Researcher: The target is ribosome-binding factor A from Alphaproteobacteria: MGKTAGKMPSQRQLRVAEEIRHALVNIFQRGELRDPQLANISVTVSEVRVSPDLKKAIAFVTPFGGGEAEPLITAMGRATPFIRHRLGQELTLKFVPTISFQADHSFDYAERISEVLRSAVSGSKR
The starting design is an 82-residue minibinder: SREREEALEEIFELAKYPTPRFKRNLQEALGEYRGASVELLKAAVRAVGPIVREAIAGVDSEETPEAVRRLDAAVERILSSQ

Modelled complex:
């Protein structure tokens, strides 16, 4: 019944996601964000993911050079209406997806994964 | 076995759900265990599984509950295999 292949992103989702990612990088590089907490922070956009209906997008971000992601995500939340407006000017899409920002915790997880494997598998108290 | 490999590949596919970097990191970490004994692979998956689950569950998306369910199933298939 529900045997659609909805779990894999379509070519259209991938294309829209890349367009959004590229536009976000341009917006951040041009220093157009007025929030004081964002004015002095370089942002890395790791990935953008777009829903199957193209109405929602999630951008995964980290502060360039490390640092805590939580203040960045909070400031991004405040700047979202401005960012979405700028996306509308940068993109050629019929409509701009609603966008949210999430932290890319990949480095923290990588450290934790290495630690648990070292502790649990490689030797320790048994 | 083929089913264990399929379950492991499902875990790696789900691991890109947080980010593709998370997937690459997980593949590198578990890579040395793919050629190891079944018991070592199970131990590695048992140790890392909760972290993968946390990473997937932390994504604020409507799809997250299904991704977590698929992860739990794939992990269980590996841990119950022989």
């Amino acid at each position: 019944m529900g045997k659609t292949a909805g779990k894999m992103p379509s070519q259209r989702q991938l294309r829209v996601a890349e367009e959004i990612r590229h536009a976000l990088v341009n917006i951040f590089q041009r220093g157009e964000l007025r929030d004081p907490q964002l004015a002095n922070i370089s942002v890395t956009v790791s990935e953008v993911r777009v829903s199957p209906d193209l109405k929602k997008a999630i951008a995964f971000v980290t502060p360039f050079g490390g640092g805590e992601a939580e203040p960045l995500i909070t400031a991004m939340g405040r700047a979202t209406p401005f960012i979405r407006h700028r996306l509308g000017q940068e993109l050629t899409l019929k409509f701009v997806p609603t966008i949210s920002f999430q932290a890319d915790h990949s480095f923290d997880y990588a450290e934790r994964i290495s630690e648990v494997l070292r502790s649990a598998v490689s030797g320790s108290k048994r | 076995s083929r089913e264990r490999e399929e379950a492991l590949e499902e875990i790696f596919e789900l691991a890109k759900y947080p980010t593709p970097r998370f997937k690459r990191n997980l593949q590198e970490a578990l890579g040395e265990y793919r050629g190891a004994s079944v018991e070592l692979l199970k131990a590695a998956v048992r140790a890392v599984g909760p972290i993968v689950r946390e990473a997937i569950a932390g994504v604020d998306s409507e799809e997250t509950p299904e991704a977590v369910r698929r992860l739990d199933a794939a992990v269980e298939r590996i841990l119950s295999s022989q």
Where do they meet?

Modeller: Every structure and binding outcome here is computed rather than measured. Binder helices 2 and 3 cover a hydrophobic stripe on a target helix: Y109, I113, V116, L117 and V121. The turn between binder helices 1 and 2 meets the target's sheet around E47, R49 and F60. Each variant is compared with its parent, the best design so far.

Researcher: Does the variant with A44→L and A55→I show enhanced predicted affinity?

Modeller: No, greatly diminished, with no reliable placement on the target. In the parent, these helix 3 alanines face the stripe, A44 grazing target L117 and V121, and A55 resting on Y109. Larger side chains may not fit, though either edit could be responsible.

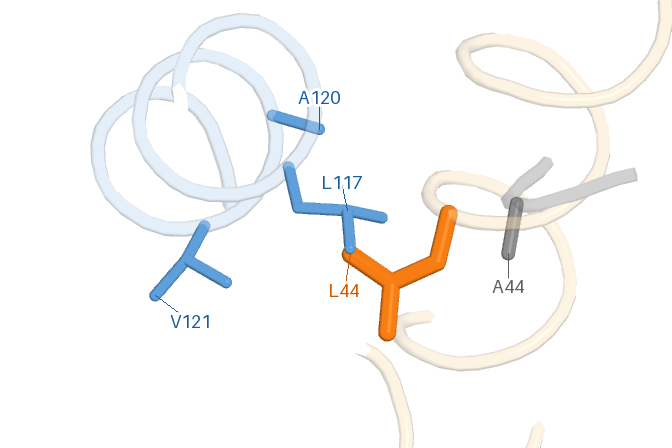
A44→L beside target L117, A120 and V121, with the old side chain gray, the new one orange and target residues blue. In every panel, a dashed line is a polar contact in that particular model; the description keeps to bonds found in a majority of the models.

Researcher: Does P20→Y impair binding?

Modeller: No, it improves predicted binding and is carried forward. At the start of helix 2, proline simply rests against target E47. Tyrosine keeps that contact, adds a backbone hydrogen bond to E47 and reaches target P9. Binder E13 and K16 also pick up target K7. Restoring the backbone NH that proline lacks may explain the gain.

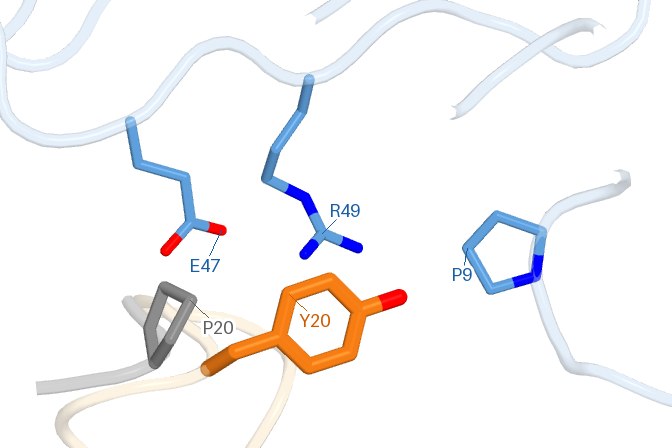
P20→Y with target P9, E47 and R49.

Researcher: Tell me what A47→S, V48→T and I51→K do to affinity.

Modeller: They lower it sharply in the prediction, leaving no convincing complex. Along helix 3, A47 covers target V116, V48 covers I113 and L117, and I51 nestles among Y109, R112, I113 and V116. Making this face polar probably spoils the packing, and lysine may repel R112.

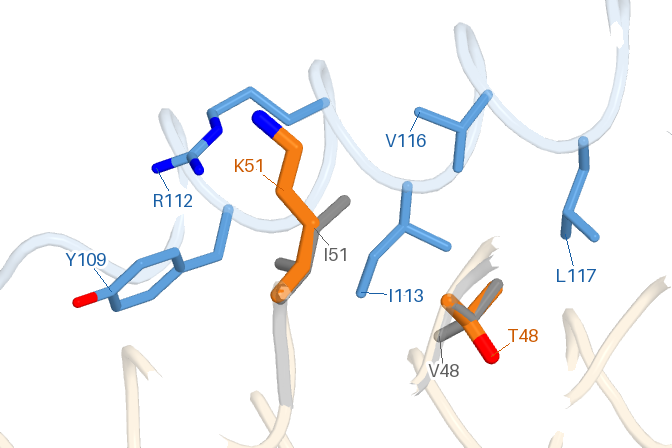
I51→K and V48→T overlaid on the parent's pose, beside target Y109, R112, I113, V116 and L117.

Researcher: Is the variant with F22→V and V48→N a poorer binder than the parent?

Modeller: Yes, it is predicted to be far poorer, and its position is uncertain. Binder F22 on helix 2 normally covers target Y109 and I113, while V48 covers I113 and L117. Shrinking one and making the other polar plausibly weakens the hydrophobic centre.

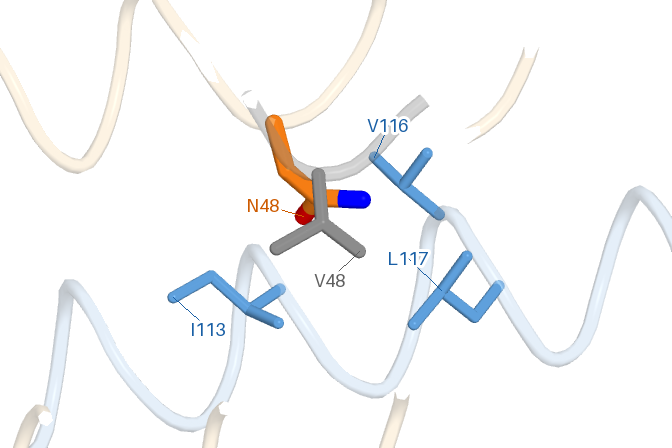
V48→N with target I113, V116 and L117.

Researcher: Does T19→K enhance affinity?

Modeller: No, predicted affinity falls steeply, and no trustworthy arrangement emerges. This loop threonine sits against target E47 and F60 and hydrogen-bonds to S106. A long, charged lysine probably cannot reproduce that compact fit.

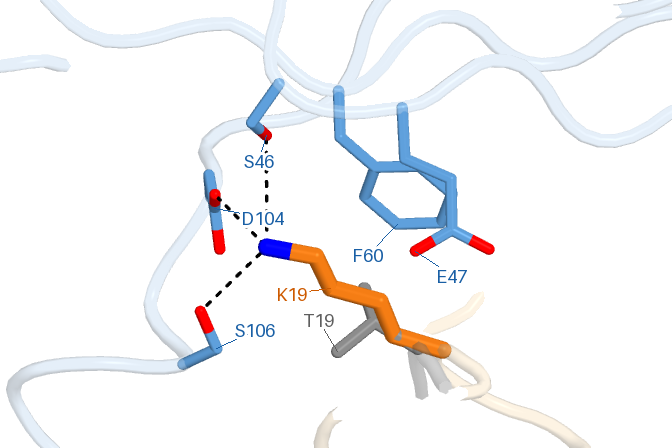
T19→K with target E47, F60, D104 and S106.

Researcher: Do Y20→P and I51→V impair binding?

Modeller: Yes, modelled binding is impaired. Proline gives up the backbone bond to target E47 and the contact with P9. Valine keeps Y109, I113 and V116 but no longer reaches R112. Undoing the earlier gain could suffice, so valine's own cost is unclear.

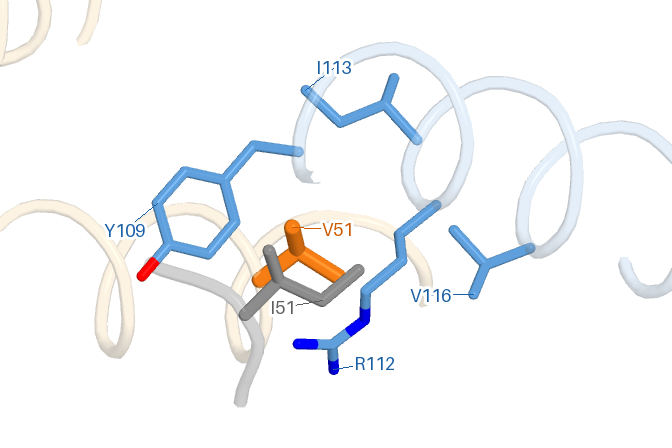
I51→V with target Y109, R112, I113 and V116.

Researcher: What do T19→W, E54→K and V59→L do to affinity?

Modeller: They greatly lower computed affinity, leaving the binding mode unresolved. Tryptophan removes the hydroxyl suited to target S106 and may crowd the loop. E54 on helix 3 had a salt bridge to target R112, which lysine would repel. Loop residue V59 only brushed target Q102. The effects cannot be separated.

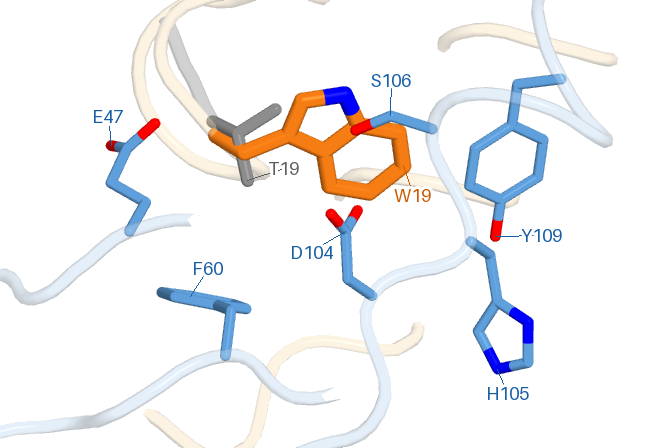
T19→W overlaid on the parent's pose, near target E47, F60, S106 and Y109.

Researcher: Is the F22→W variant a poorer binder?

Modeller: Yes, it is predicted to be poorer. Tryptophan still covers target Y109 and I113, but binder E13 and K16 lose target K7, and Y20 loses P9. The larger ring may shift the neighbouring segment.

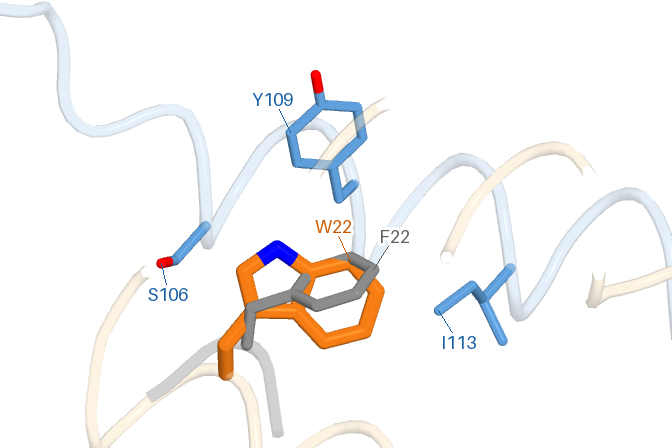
F22→W with target S106, Y109 and I113.

Researcher: Does combining Y33→A, A44→I and D60→G enhance affinity?

Modeller: No, expected affinity is diminished. Trimming Y33 on helix 2 removes its packing against target L117 and V121, and loop position 60 loses its backbone hydrogen bond to target Q102. I44 gains contact with L117, apparently too little to compensate.

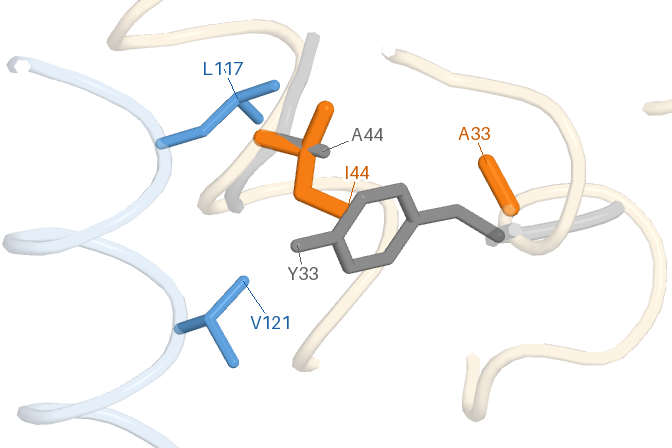
Y33→A and A44→I with target L117 and V121.

Researcher: Do P18→A and Y20→R impair binding?

Modeller: No, they improve predicted binding, and both enter the parent. A18, ending helix 1, forms a backbone hydrogen bond to target R49, which proline only skimmed. R20 keeps the backbone bond and packing with target E47 and adds a salt bridge. Together these seem to outweigh lost contacts with target K7 and P9.

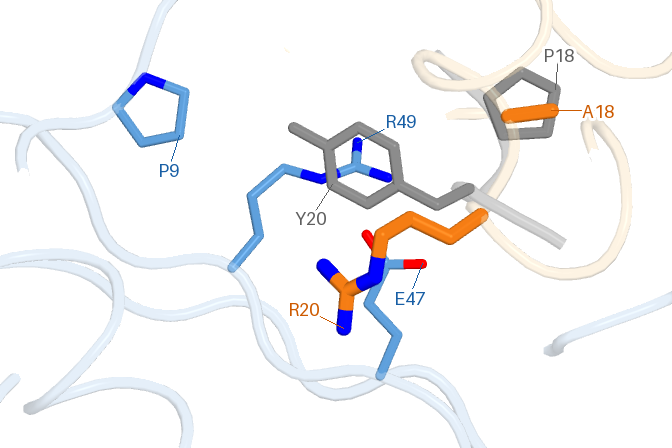
Y20→R and P18→A with target P9, E47 and R49.

Researcher: Tell me what Y33→I does to affinity.

Modeller: It lowers predicted affinity. Isoleucine scarcely reaches target L117 and V121, which tyrosine covered, although binder L30 now meets L117. This position seems to need reach as well as hydrophobicity.

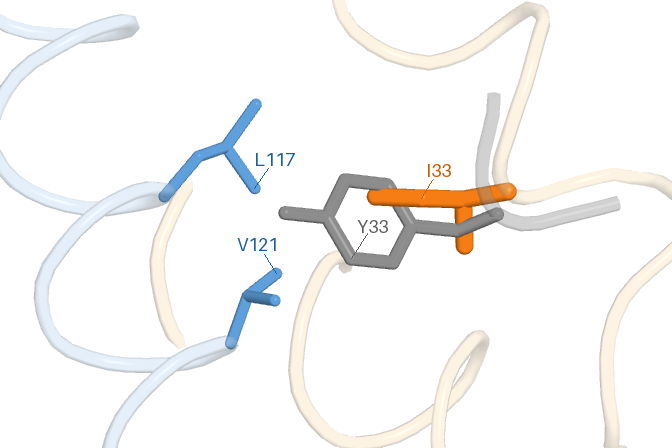
Y33→I with target L117 and V121.

Researcher: Is the N25→F variant a poorer binder?

Modeller: No, it is modelled as about equivalent, so the parent stays. On helix 2, asparagine touches target A110, and phenylalanine adds S106. Binder L40 also gains target R126. The contacts do not explain why this brings no benefit.

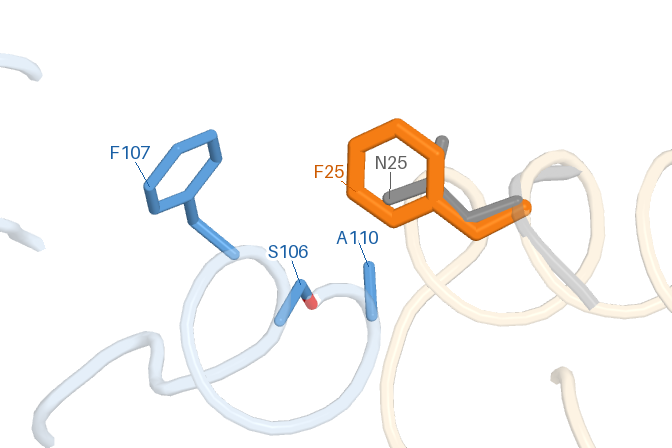
N25→F with target S106, F107 and A110.

Researcher: Does the variant with A29→G, A55→E and E63→M show enhanced affinity?

Modeller: No, predicted affinity is much diminished, without a dependable bound structure. Glycine may loosen helix 2 where A29 grazes target I113 and L117, and glutamate puts charge where A55 meets Y109. E63 on helix 4 had no lasting target contact. No single edit can be blamed.

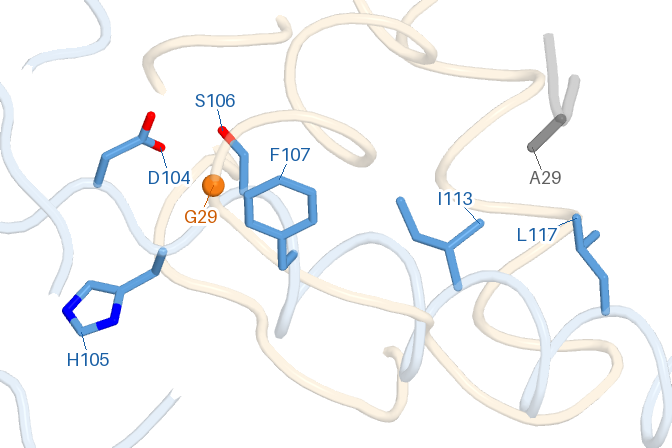
A29→G overlaid on the parent's pose, with target S106, F107, I113 and L117.

Researcher: Do Y17→H, N25→H and R70→D impair binding?

Modeller: No, computed binding improves, and all three are kept. Position 17 on helix 1 retains its backbone bond to target R49. H25 adds S106 to its A110 contact, as phenylalanine did without benefit. On helix 4, R70 lay near the like-charged target K7, whereas D70 lightly touches K3 and T4. Relieved repulsion is plausible, but no variant isolates it.

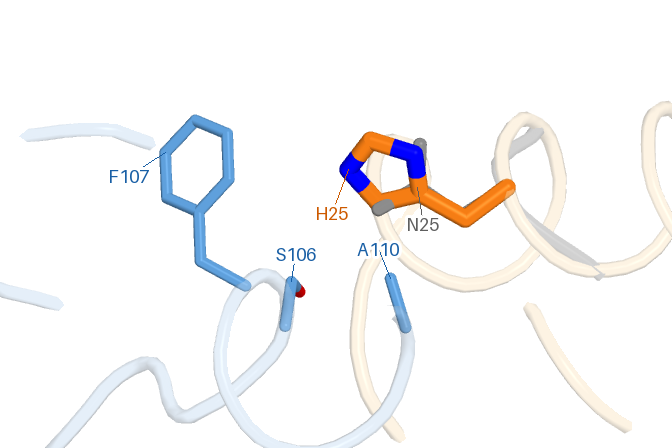
N25→H with target S106, F107 and A110.

Researcher: What do H17→V, R20→P and D70→R do to affinity?

Modeller: They lower predicted affinity by a wide margin. V17 keeps the backbone bond to target R49, but P20 loses both the hydrogen bond and salt bridge to E47. R70 trades faint contacts with target K3 and T4 for one with G2, and binder F22 and H25 lose target S106. Proline is a likely contributor, given its earlier behaviour.

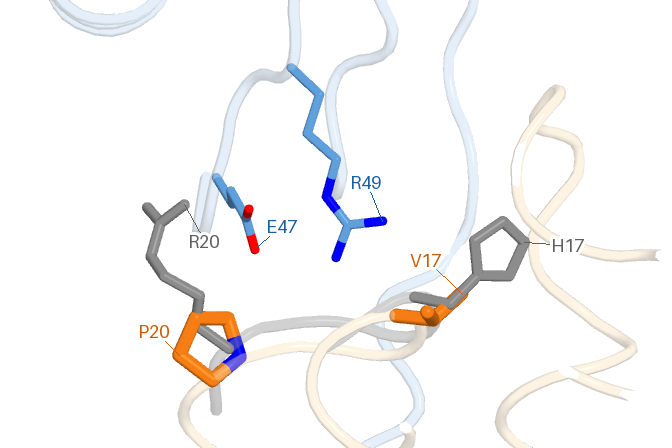
R20→P and H17→V with target E47 and R49.

Researcher: Is the variant with A18→W and D60→N a poorer binder?

Modeller: Yes, far poorer by prediction. Tryptophan lies against target F60, H105, S106 and Y109, yet backbone bonds vanish from binder position 18 to R49, 22 to S106 and 60 to Q102. The added packing apparently cannot replace them.

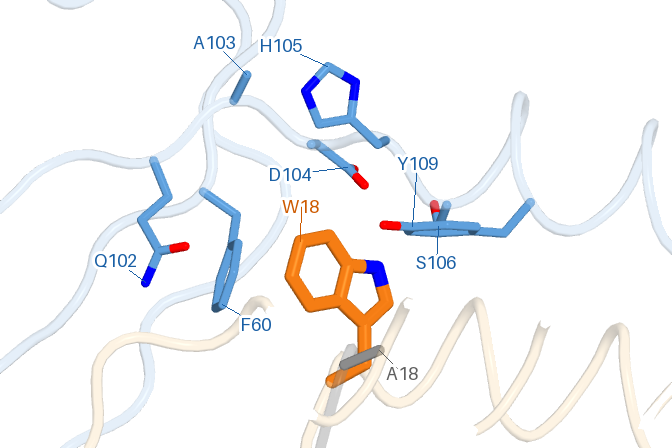
A18→W with target F60, H105, S106 and Y109.

Researcher: Do E54→M, V59→M and D60→S enhance affinity over the parent?

Modeller: No, modelled affinity is greatly diminished. M59 touches target F60 as valine did, but M54 loses the salt bridge to R112 and most contact with Y109, while S60 loses the backbone bond to Q102. Either loss could matter.

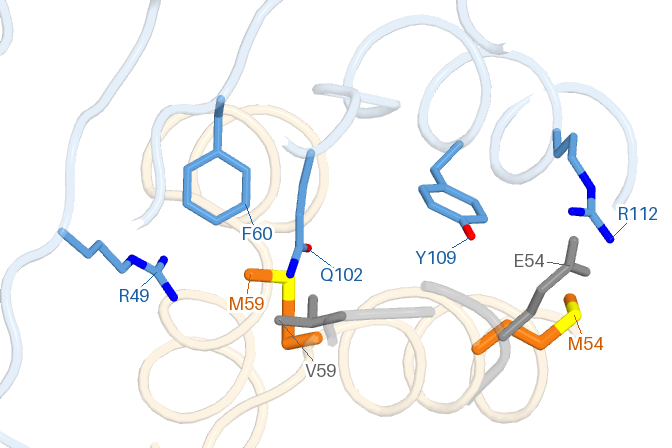
V59→M and E54→M with target F60, Q102, Y109 and R112.

Researcher: Which design is best overall?

Modeller: The one carrying Y17→H, P18→A, P20→R, N25→H and R70→D, predicted to bind far better than the start, with a confidently modelled interface: SREREEALEEIFELAKHATRRFKRHLQEALGEYRGASVELLKAAVRAVGPIVREAIAGVDSEETPEAVRDLDAAVERILSSQ

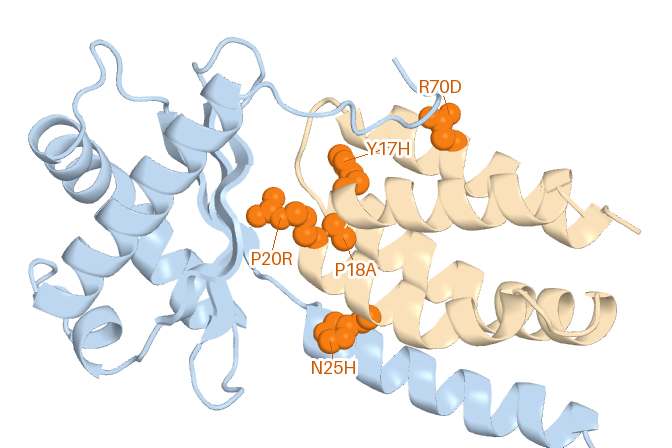
The final complex, with the target pale blue, the binder pale orange and side chains that differ from the start as orange spheres.

Researcher: What does this target want from a binder?

Modeller: At the sheet, the predictions favor backbone hydrogen bonds from binder positions 16 to 18 to target R49, and from 20 to E47. That suggests a small non-proline residue at 18, threonine at 19 for target S106, and arginine at 20 to pair with E47.

Along the target helix, they favor fitted hydrophobic packing from binder F22, Y33, V48 and I51, with alanines at 44, 47 and 55. Around it, they favor keeping binder E54 against target R112 and D60 against Q102, and perhaps an acidic residue at 70.

They disfavor proline at 20, long or bulky residues at 19, a larger ring at 22, a shorter side chain at 33, and polar residues on the hydrophobic face of helix 3. The evidence is firmest at 19, 20, 22 and 33, where single edits change the outcome; the rest is inferred from contacts and combined edits.